# Nanobody variants against a Stress responsive A/B Barrel Domain

The target was the Stress responsive A/B Barrel Domain from Pseudobutyrivibrio.

Target sequence: MVKHIIIWTLQDKCFGPNLVTIKENMKSRLEALNGQIPGLQSIEVHTDCFSSSNGDVVMEAVFDDEDAVKSYKQNELRLEATKDVVVPFVDTTTHVEFEL

Starting nanobody, numbered sequentially along the chain: EVQLVESGGGLVQAGGSLRLSCAASGFIADISLTGWYRQAPGKQRVVVASITSGGITLYSNSVKGRFTISRDNAKNTVYLQMNSLKPEDTAVYYCAKEEFSFSSDTFRRYDYWGQGTQVTVSS

This is the structural model for those sequences.
């Protein structure tokens, strides 16, 4: 099995109260992909990173293999889920993949 | 290239209203975030309100309930309706647009800024 972790920083343009709503939307939409994508075992999104963190939102996903990760990145359900609730608000993206 | 043209600024008495417009021209991406920013004399430029291409709106606490951001997709224009204006709303207001291009394995962000329009609220 392969773990895929994404760490996002969000644009912080004095949207304090709105950051909670943005994070909740990201978590809800990404976790709704559970059970919808071939080779995806699970997605879990963490929006409550400690202030010591240099990232704002973490997605942890588990896939059957590397081919499933590759297919997920191009999957239309994933792309549609992220275009309105993730893409406009992200500043930086870091990702890692490794075997479990 | 995208060009942004602000209009609708001016002088208004406290409690009054103004409507700002930000018209975009040139190539328009499918995914964008358009915002109104303001800079008062001696202060940093701060975001006031933003709207995504999908219609999600965000407001700063200082303007929530008084200002409304909206868009007209046919005209590629974003509006800021400013009601119940206060002297502390006096600033240069800038339109800014972030466009996002996602092709192949490449993600790109492009930032565009207008020239600014003065809003002055007298007591």
């Amino acid at each position: 099995m392969v773990k895929h972790i994404i760490i996002w920083t969000l644009q912080d343009k004095c949207f304090g109260p709105n950051l909670v709503t943005i994070k909740e939307n990201m978590k809800s939409r990404l976790e709704a992909l559970n059970g919808q994508i071939p080779g995806l075992q699970s997605i879990e999104v963490h929006t409550d990173c400690f202030s010591s963190s240099n990232g704002d939102v973490v997605m942890e996903a588990v896939f059957d293999d590397e081919d499933a990760v590759k297919s997920y990145k191009q999957n239309e359900l994933r792309l549609e889920a992220t275009k309105d609730v993730v893409v406009p608000f992200v500043d930086t993206t870091t990702h890692v993949e490794f075997e479990l | 290239e995208v060009q942004l043209v602000e209009s609708g600024g001016g002088l208004v008495q406290a409690g009054g209203s103004l409507r700002l417009s930000c018209a975009a021209s040139g190539f328009i991406a499918d995914i964008s975030l358009t915002g109104w920013y303001r800079q008062a004399p001696g202060k940093q430029r701060v975001v006031v309100a933003s709207i995504t291409s999908g219609g999600i709106t965000l407001y700063s606490n200082s303007v929530k309930g008084r200002f409304t951001i909206s868009r007209d997709n046919a005209k590629n224009t974003v509006y800021l309706q400013m009601n119940s204006l206060k002297p502390e709303d006096t600033a240069v207001y800038y339109c800014a647009k972030e466009e996002f291009s996602f092709s192949s394995d490449t993600f790109r962000r492009y930032d565009y800024w207008g020239q600014g329009t003065q809003v002055t609220v007298s007591s």

All structures and outcomes here were predicted by computation, and none was measured.

## 1. F107Y

F107Y, in the binder's CDR3, was predicted to improve binding and became the incumbent. Either ring rested against target V87, and the added hydroxyl had no evident partner. Binder E98 gained packing against target K13, but the local contacts did not explain the advantage.

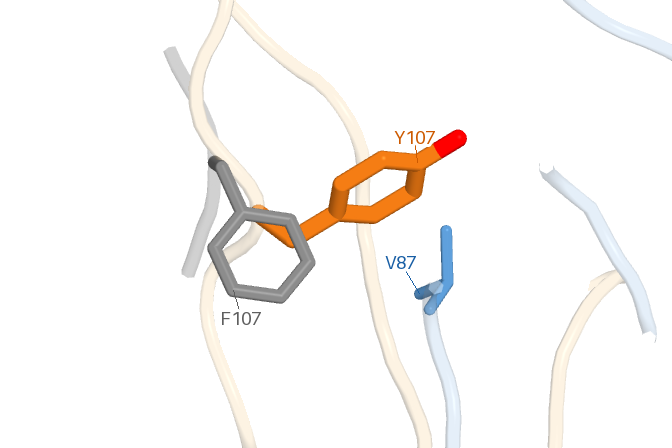
F107Y beside target V87, with the old side chain gray, the new one orange and the target blue. Only one of the repeated predictions is pictured each time, with dashes for its possible hydrogen bonds; only those that persist from model to model count as bonds in the text.

## 2. I31D

In CDR1, I31D was predicted to impair binding severely. The isoleucine had lain against target K83 and V87, whereas the aspartate variant could not be placed reliably. Losing hydrophobic contact probably outweighed any attraction to the lysine.

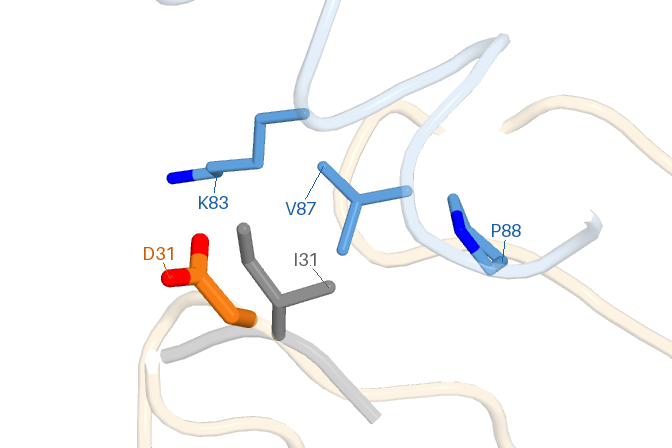
I31D with target K83, V87 and P88.

## 3. I56M+Y107Q

I56M+Y107Q scored below the incumbent. In CDR2, methionine exchanged the isoleucine's contact with target D84 for one with F89. Glutamine only grazed target V87, which binder F102 now touched. Losing the ring at 107 may have hurt, but neither substitution was tried alone.

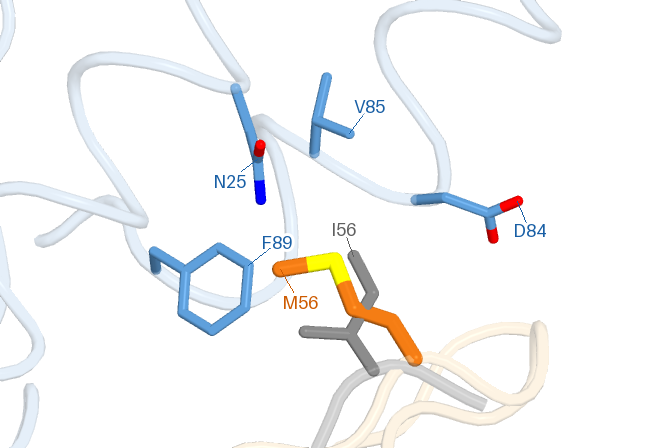
I56M with target N25, D84, V85 and F89.

## 4. L58D

L58D was computed to be strongly unfavorable. This CDR2 leucine had nestled against target N18, I22 and F89, and no dependable complex emerged without it. A carboxylate was presumably too costly to desolvate on that largely nonpolar patch.

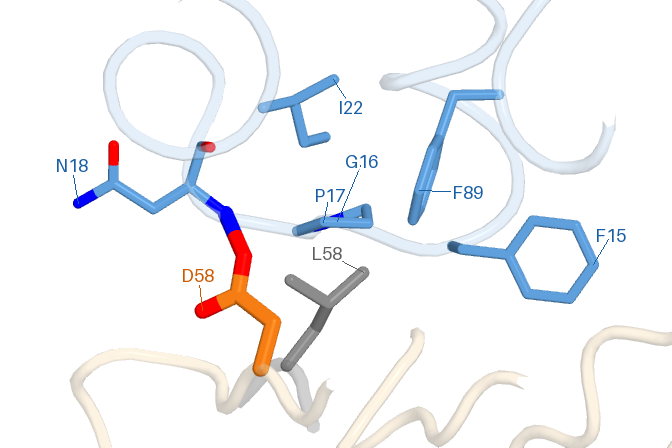
L58D amid target residues including N18, I22 and F89.

## 5. I31L

I31L was predicted to diminish binding. Leucine still reached target K83 and V87, although binder E98 lost its packing on target K13. Since the isomers are similarly hydrophobic, the site may have preferred isoleucine's branching.

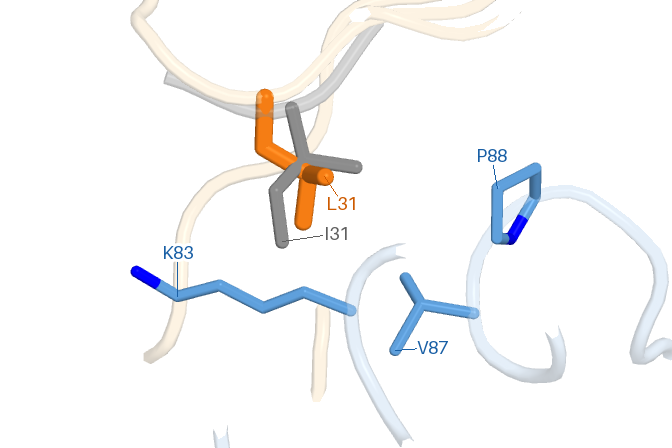
I31L beside target K83, V87 and P88.

## 6. T52Y

T52Y, in CDR2, scored far below the incumbent. Threonine had hydrogen-bonded to target D84 while touching F89. Tyrosine left the binding mode unresolved, perhaps because its bulky ring could not fit where the short side chain had.

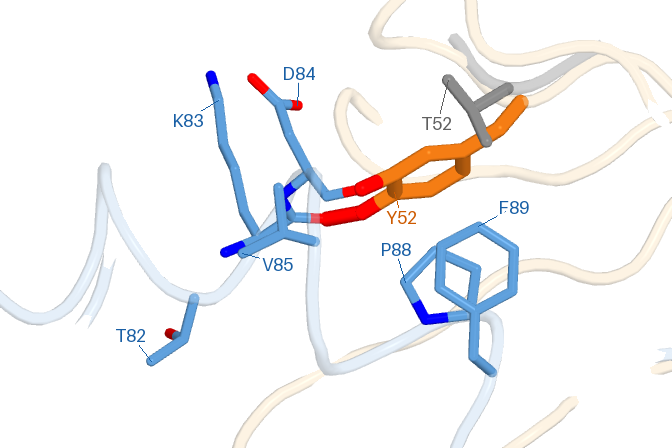
T52Y with target residues including D84, P88 and F89.

## 7. T52I

T52I was predicted to be highly damaging, and it yielded no trustworthy complex. Isoleucine retains threonine's beta branch but is larger and lacks the hydroxyl. This suggested that the bond to target D84, a tight fit, or both mattered.

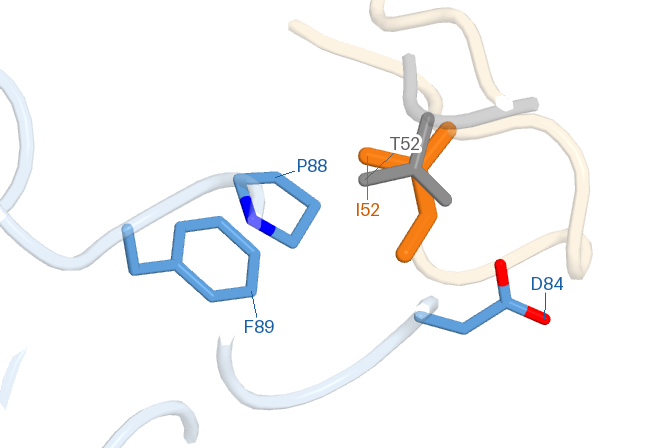
T52I with target D84, P88 and F89.

## 8. E98R+F100W

The CDR3 pair E98R+F100W was predicted to diminish binding sharply. Binder E98 had formed a salt bridge with target K13, and F100 had covered target V87 and P88. The variant found no convincing orientation. Charge repulsion and crowding by the indole were both plausible, but could not be separated.

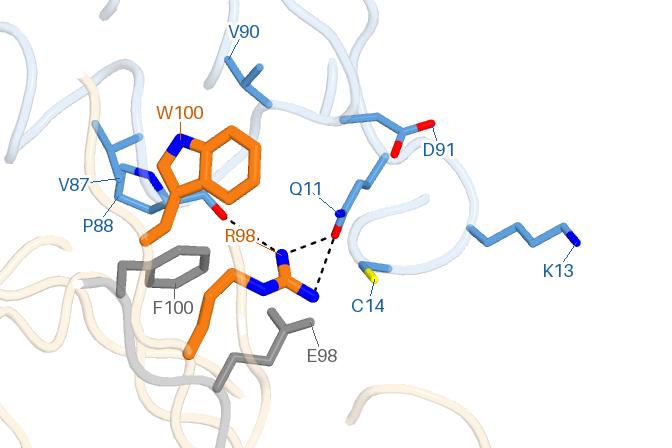
E98R+F100W with target residues including K13, V87 and P88.

## 9. T52P

T52P was computed to be very unfavorable, leaving the nanobody's placement uncertain. Proline removed the hydroxyl available to target D84, and its constrained backbone may also have distorted CDR2 beside target F89.

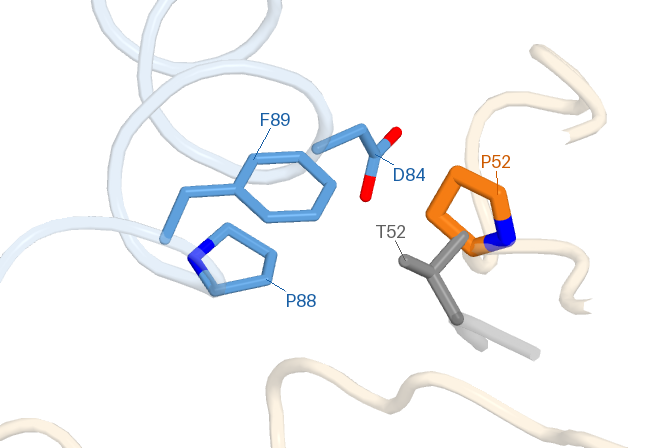
T52P beside target D84, P88 and F89.

## 10. T52R+Y59S

T52R+Y59S scored far below the incumbent and gave no reliable interface. Binder Y59 had bonded to target N18 through its backbone, which serine could in principle also do. The earlier results at 52 made arginine the likelier cause, though its effect was not isolated.

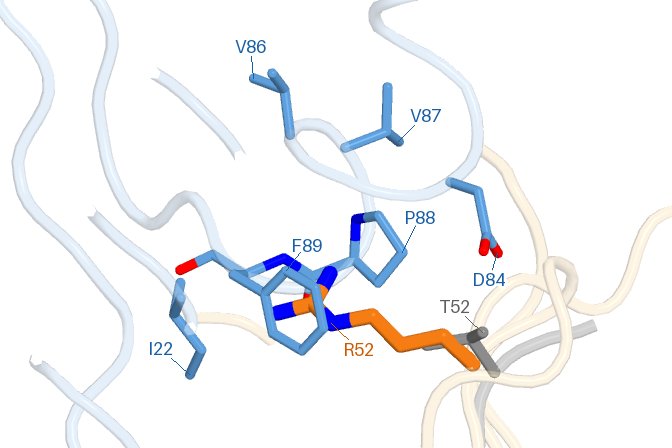
T52R, with the variant laid onto the earlier design's pose, near target D84, P88 and F89.

## 11. S32D+F102Y

S32D+F102Y was predicted to boost binding, and both substitutions joined F107Y in the incumbent. Position 32 in CDR1 made no persistent target contact before or after. Nor had F102 in CDR3, but Y102 hydrogen-bonded to target R78 and the K73 backbone while leaning on L79. Elsewhere, binder L33 met target P88, E98 bonded to target Q11, and D105 reached target K73. The tyrosine hydroxyl offered an attractive explanation, although S32D may have contributed indirectly.

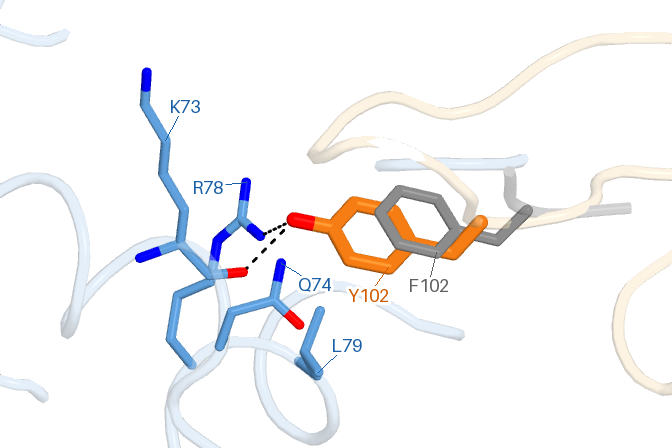
F102Y with target K73, Q74, R78 and L79.

## 12. F100W+D105R

F100W+D105R was predicted to impair binding greatly. Binder F100 had contacted target V87 and P88, while D105 had touched target K73 and bonded to Q74; the variant had no well-defined binding mode. Tryptophan again came under suspicion, but arginine near target K73 and R78 could equally have been repelled.

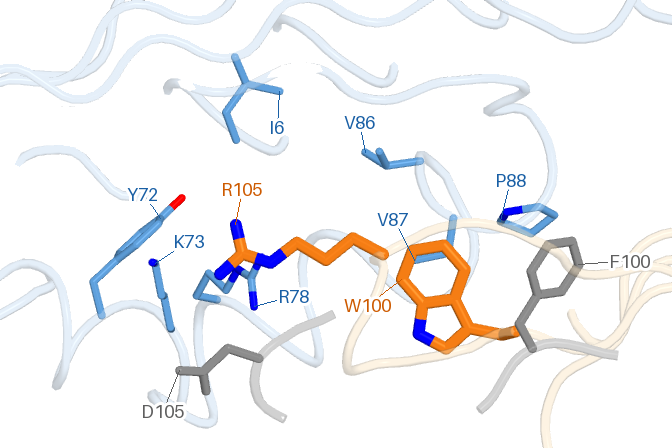
F100W+D105R, with the variant laid onto the earlier design's pose, near target K73, R78, V87 and P88.

## 13. I31V+L33F

In CDR1, I31V+L33F was computed to be strongly unfavorable. Valine kept target K83 but traded V87 for P88, and phenylalanine extended the leucine's P88 contact to target K13 and F89. Binder Y102 gained target V87 but lost its bond to the K73 backbone, and D105 released target K73 and Q74. Repacking CDR1 apparently came at CDR3's expense.

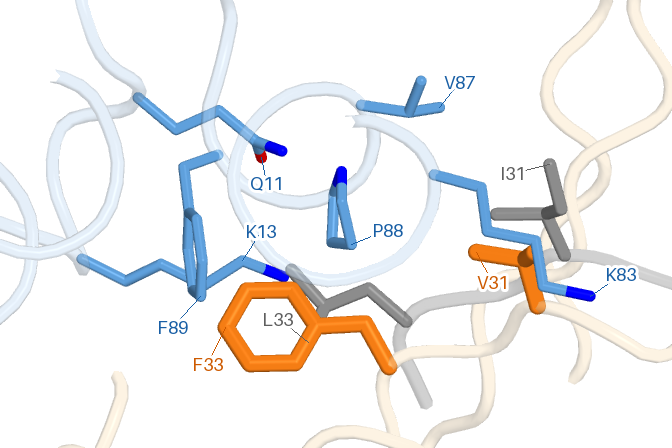
I31V+L33F with target residues including K13, K83, V87, P88 and F89.

## 14. Y107F

The reversion Y107F scored below the incumbent. Contact with target V87 persisted, but binder Y102 lost its bond to target R78, and D105 its packing on target K73. This agreed with variant 1 and suggested that the hydroxyl helped indirectly, perhaps by organizing CDR3.

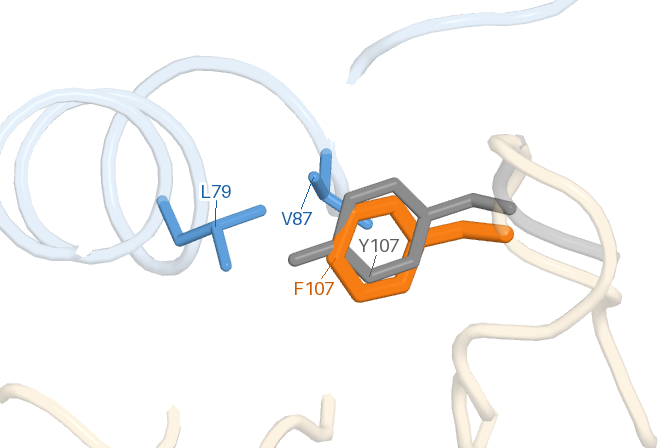
Y107F with target L79 and V87.

## 15. L33F

L33F alone was predicted to be highly damaging. The ring again added target K13 and F89 to the P88 contact. However, hydrogen bonds vanished between binder E98 and target Q11, and from Y102 to target K73 and R78. The extra bulk probably displaced CDR3, and could have accounted for variant 13 without I31V.

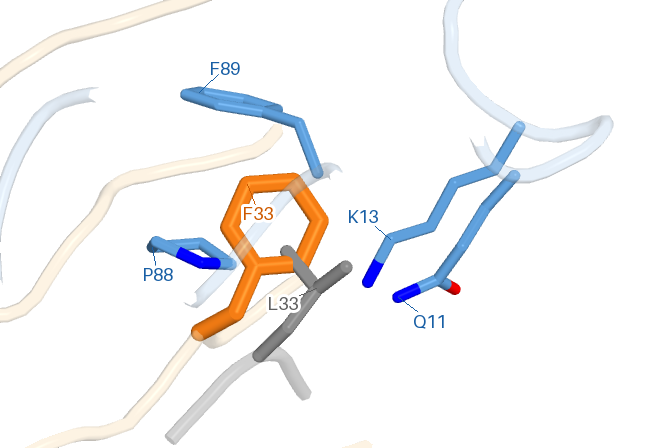
L33F with target Q11, K13, P88 and F89.

## 16. D105Y

D105Y was predicted to diminish binding. Tyrosine kept target K73, bonded to H4 and lay against H4, I6 and H95, but gave up the aspartate's bond to Q74. Binder Y102 picked up target V87 and lost its bond to the K73 backbone. The wider footprint seemingly did not repay those polar losses.

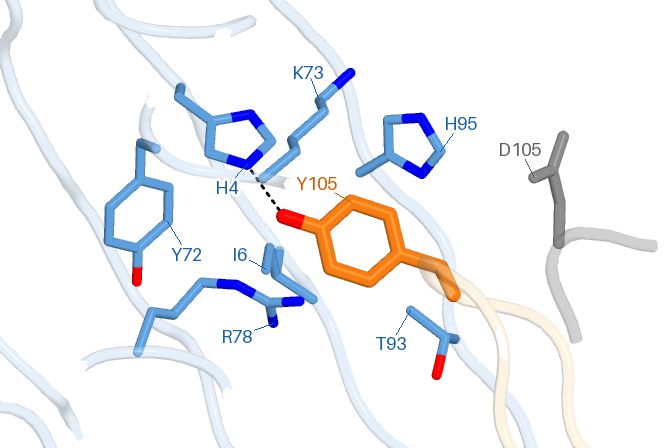
D105Y, with the old binder laid onto the new pose, near target H4, I6, K73 and H95.

## 17. S50E+L58F

The CDR2 pair S50E+L58F scored far below the incumbent. Serine had only brushed target K13, and glutamate found no lasting partner. Phenylalanine added target T21 and I22 to the leucine's N18 and F89 contacts, but the nanobody shifted. Binder T52 left target P88, while E98 and Y102 lost their bonds to target Q11 and the K73 backbone, respectively. Either larger side chain could have forced the move.

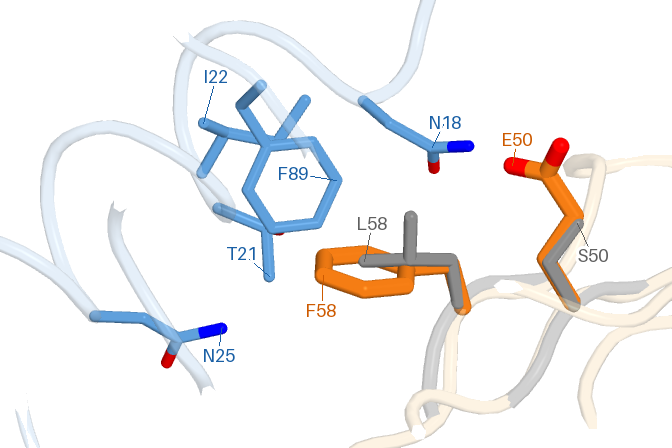
S50E+L58F, with the old binder laid onto the new pose, near target N18, T21, I22 and F89.

## 18. S53K

S53K, in CDR2, was predicted to be advantageous and was carried forward. Like serine, lysine only skimmed target D84, so direct contact did not explain the gain. Elsewhere, binder D30 formed a salt bridge with target K83, L58 reached target K13, and framework K64 met target P17. Longer-range attraction to D84 may have helped seat the nanobody.

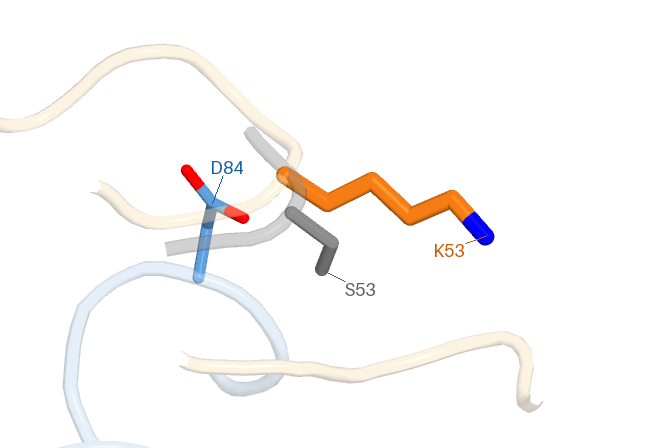
S53K beside target D84.

## 19. F100K

F100K was predicted to impair binding severely. With the ring over target V87 and P88 gone, no credible complex was obtained. A flexible, charged side chain was probably a poor cover for that nonpolar surface.

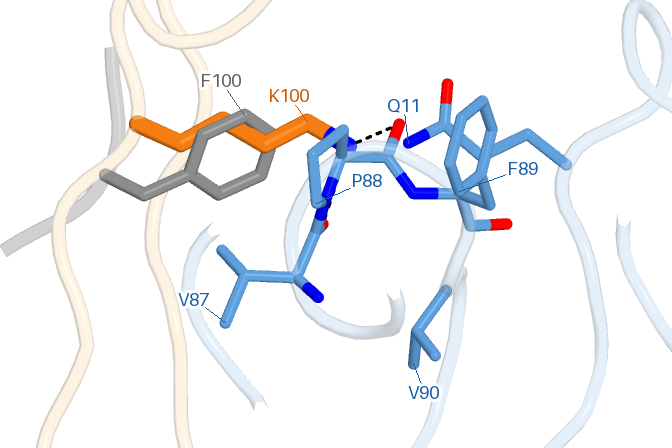
F100K with target residues including Q11, V87 and P88.

## The best design and what the predictions favored

The best design was variant 18, carrying S32D+S53K+F102Y+F107Y. It scored far above the start, and its interface was predicted with confidence.

Final sequence: EVQLVESGGGLVQAGGSLRLSCAASGFIADIDLTGWYRQAPGKQRVVVASITKGGITLYSNSVKGRFTISRDNAKNTVYLQMNSLKPEDTAVYYCAKEEFSYSSDTYRRYDYWGQGTQVTVSS

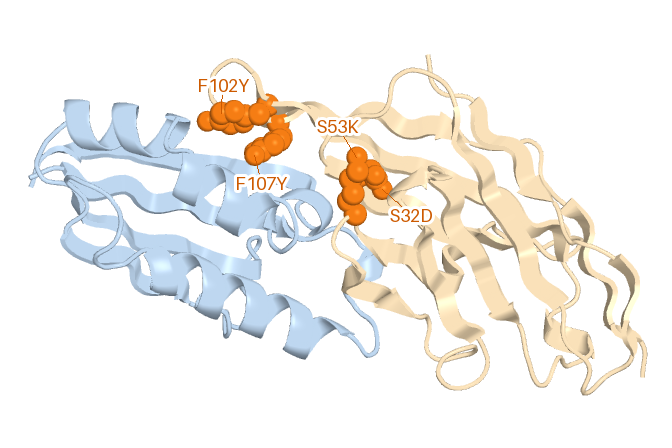
The final complex, with the target pale blue, the binder pale orange and side chains that differ from the start as orange spheres.

The predictions favored closely fitted hydrophobic side chains over target V87, P88 and F89: isoleucine at binder position 31, leucine at 33 and 58, and phenylalanine at 100, with tyrosine preferred at 107. At 52 they favored threonine, small and able to bond to target D84, over every replacement tried.

Around that core, the preferred design paired binder E98 with target K13 and Q11, Y102 with target R78 and the K73 backbone, and D105 with target Q74. Lysine was preferred to serine at 53, near target D84. The predictions argued against charge at 31, 58 or 100 and against aromatic bulk at 33, 52 or 105. Larger side chains that touched more of the target still fared worse when CDR3's hydrogen bonds were lost.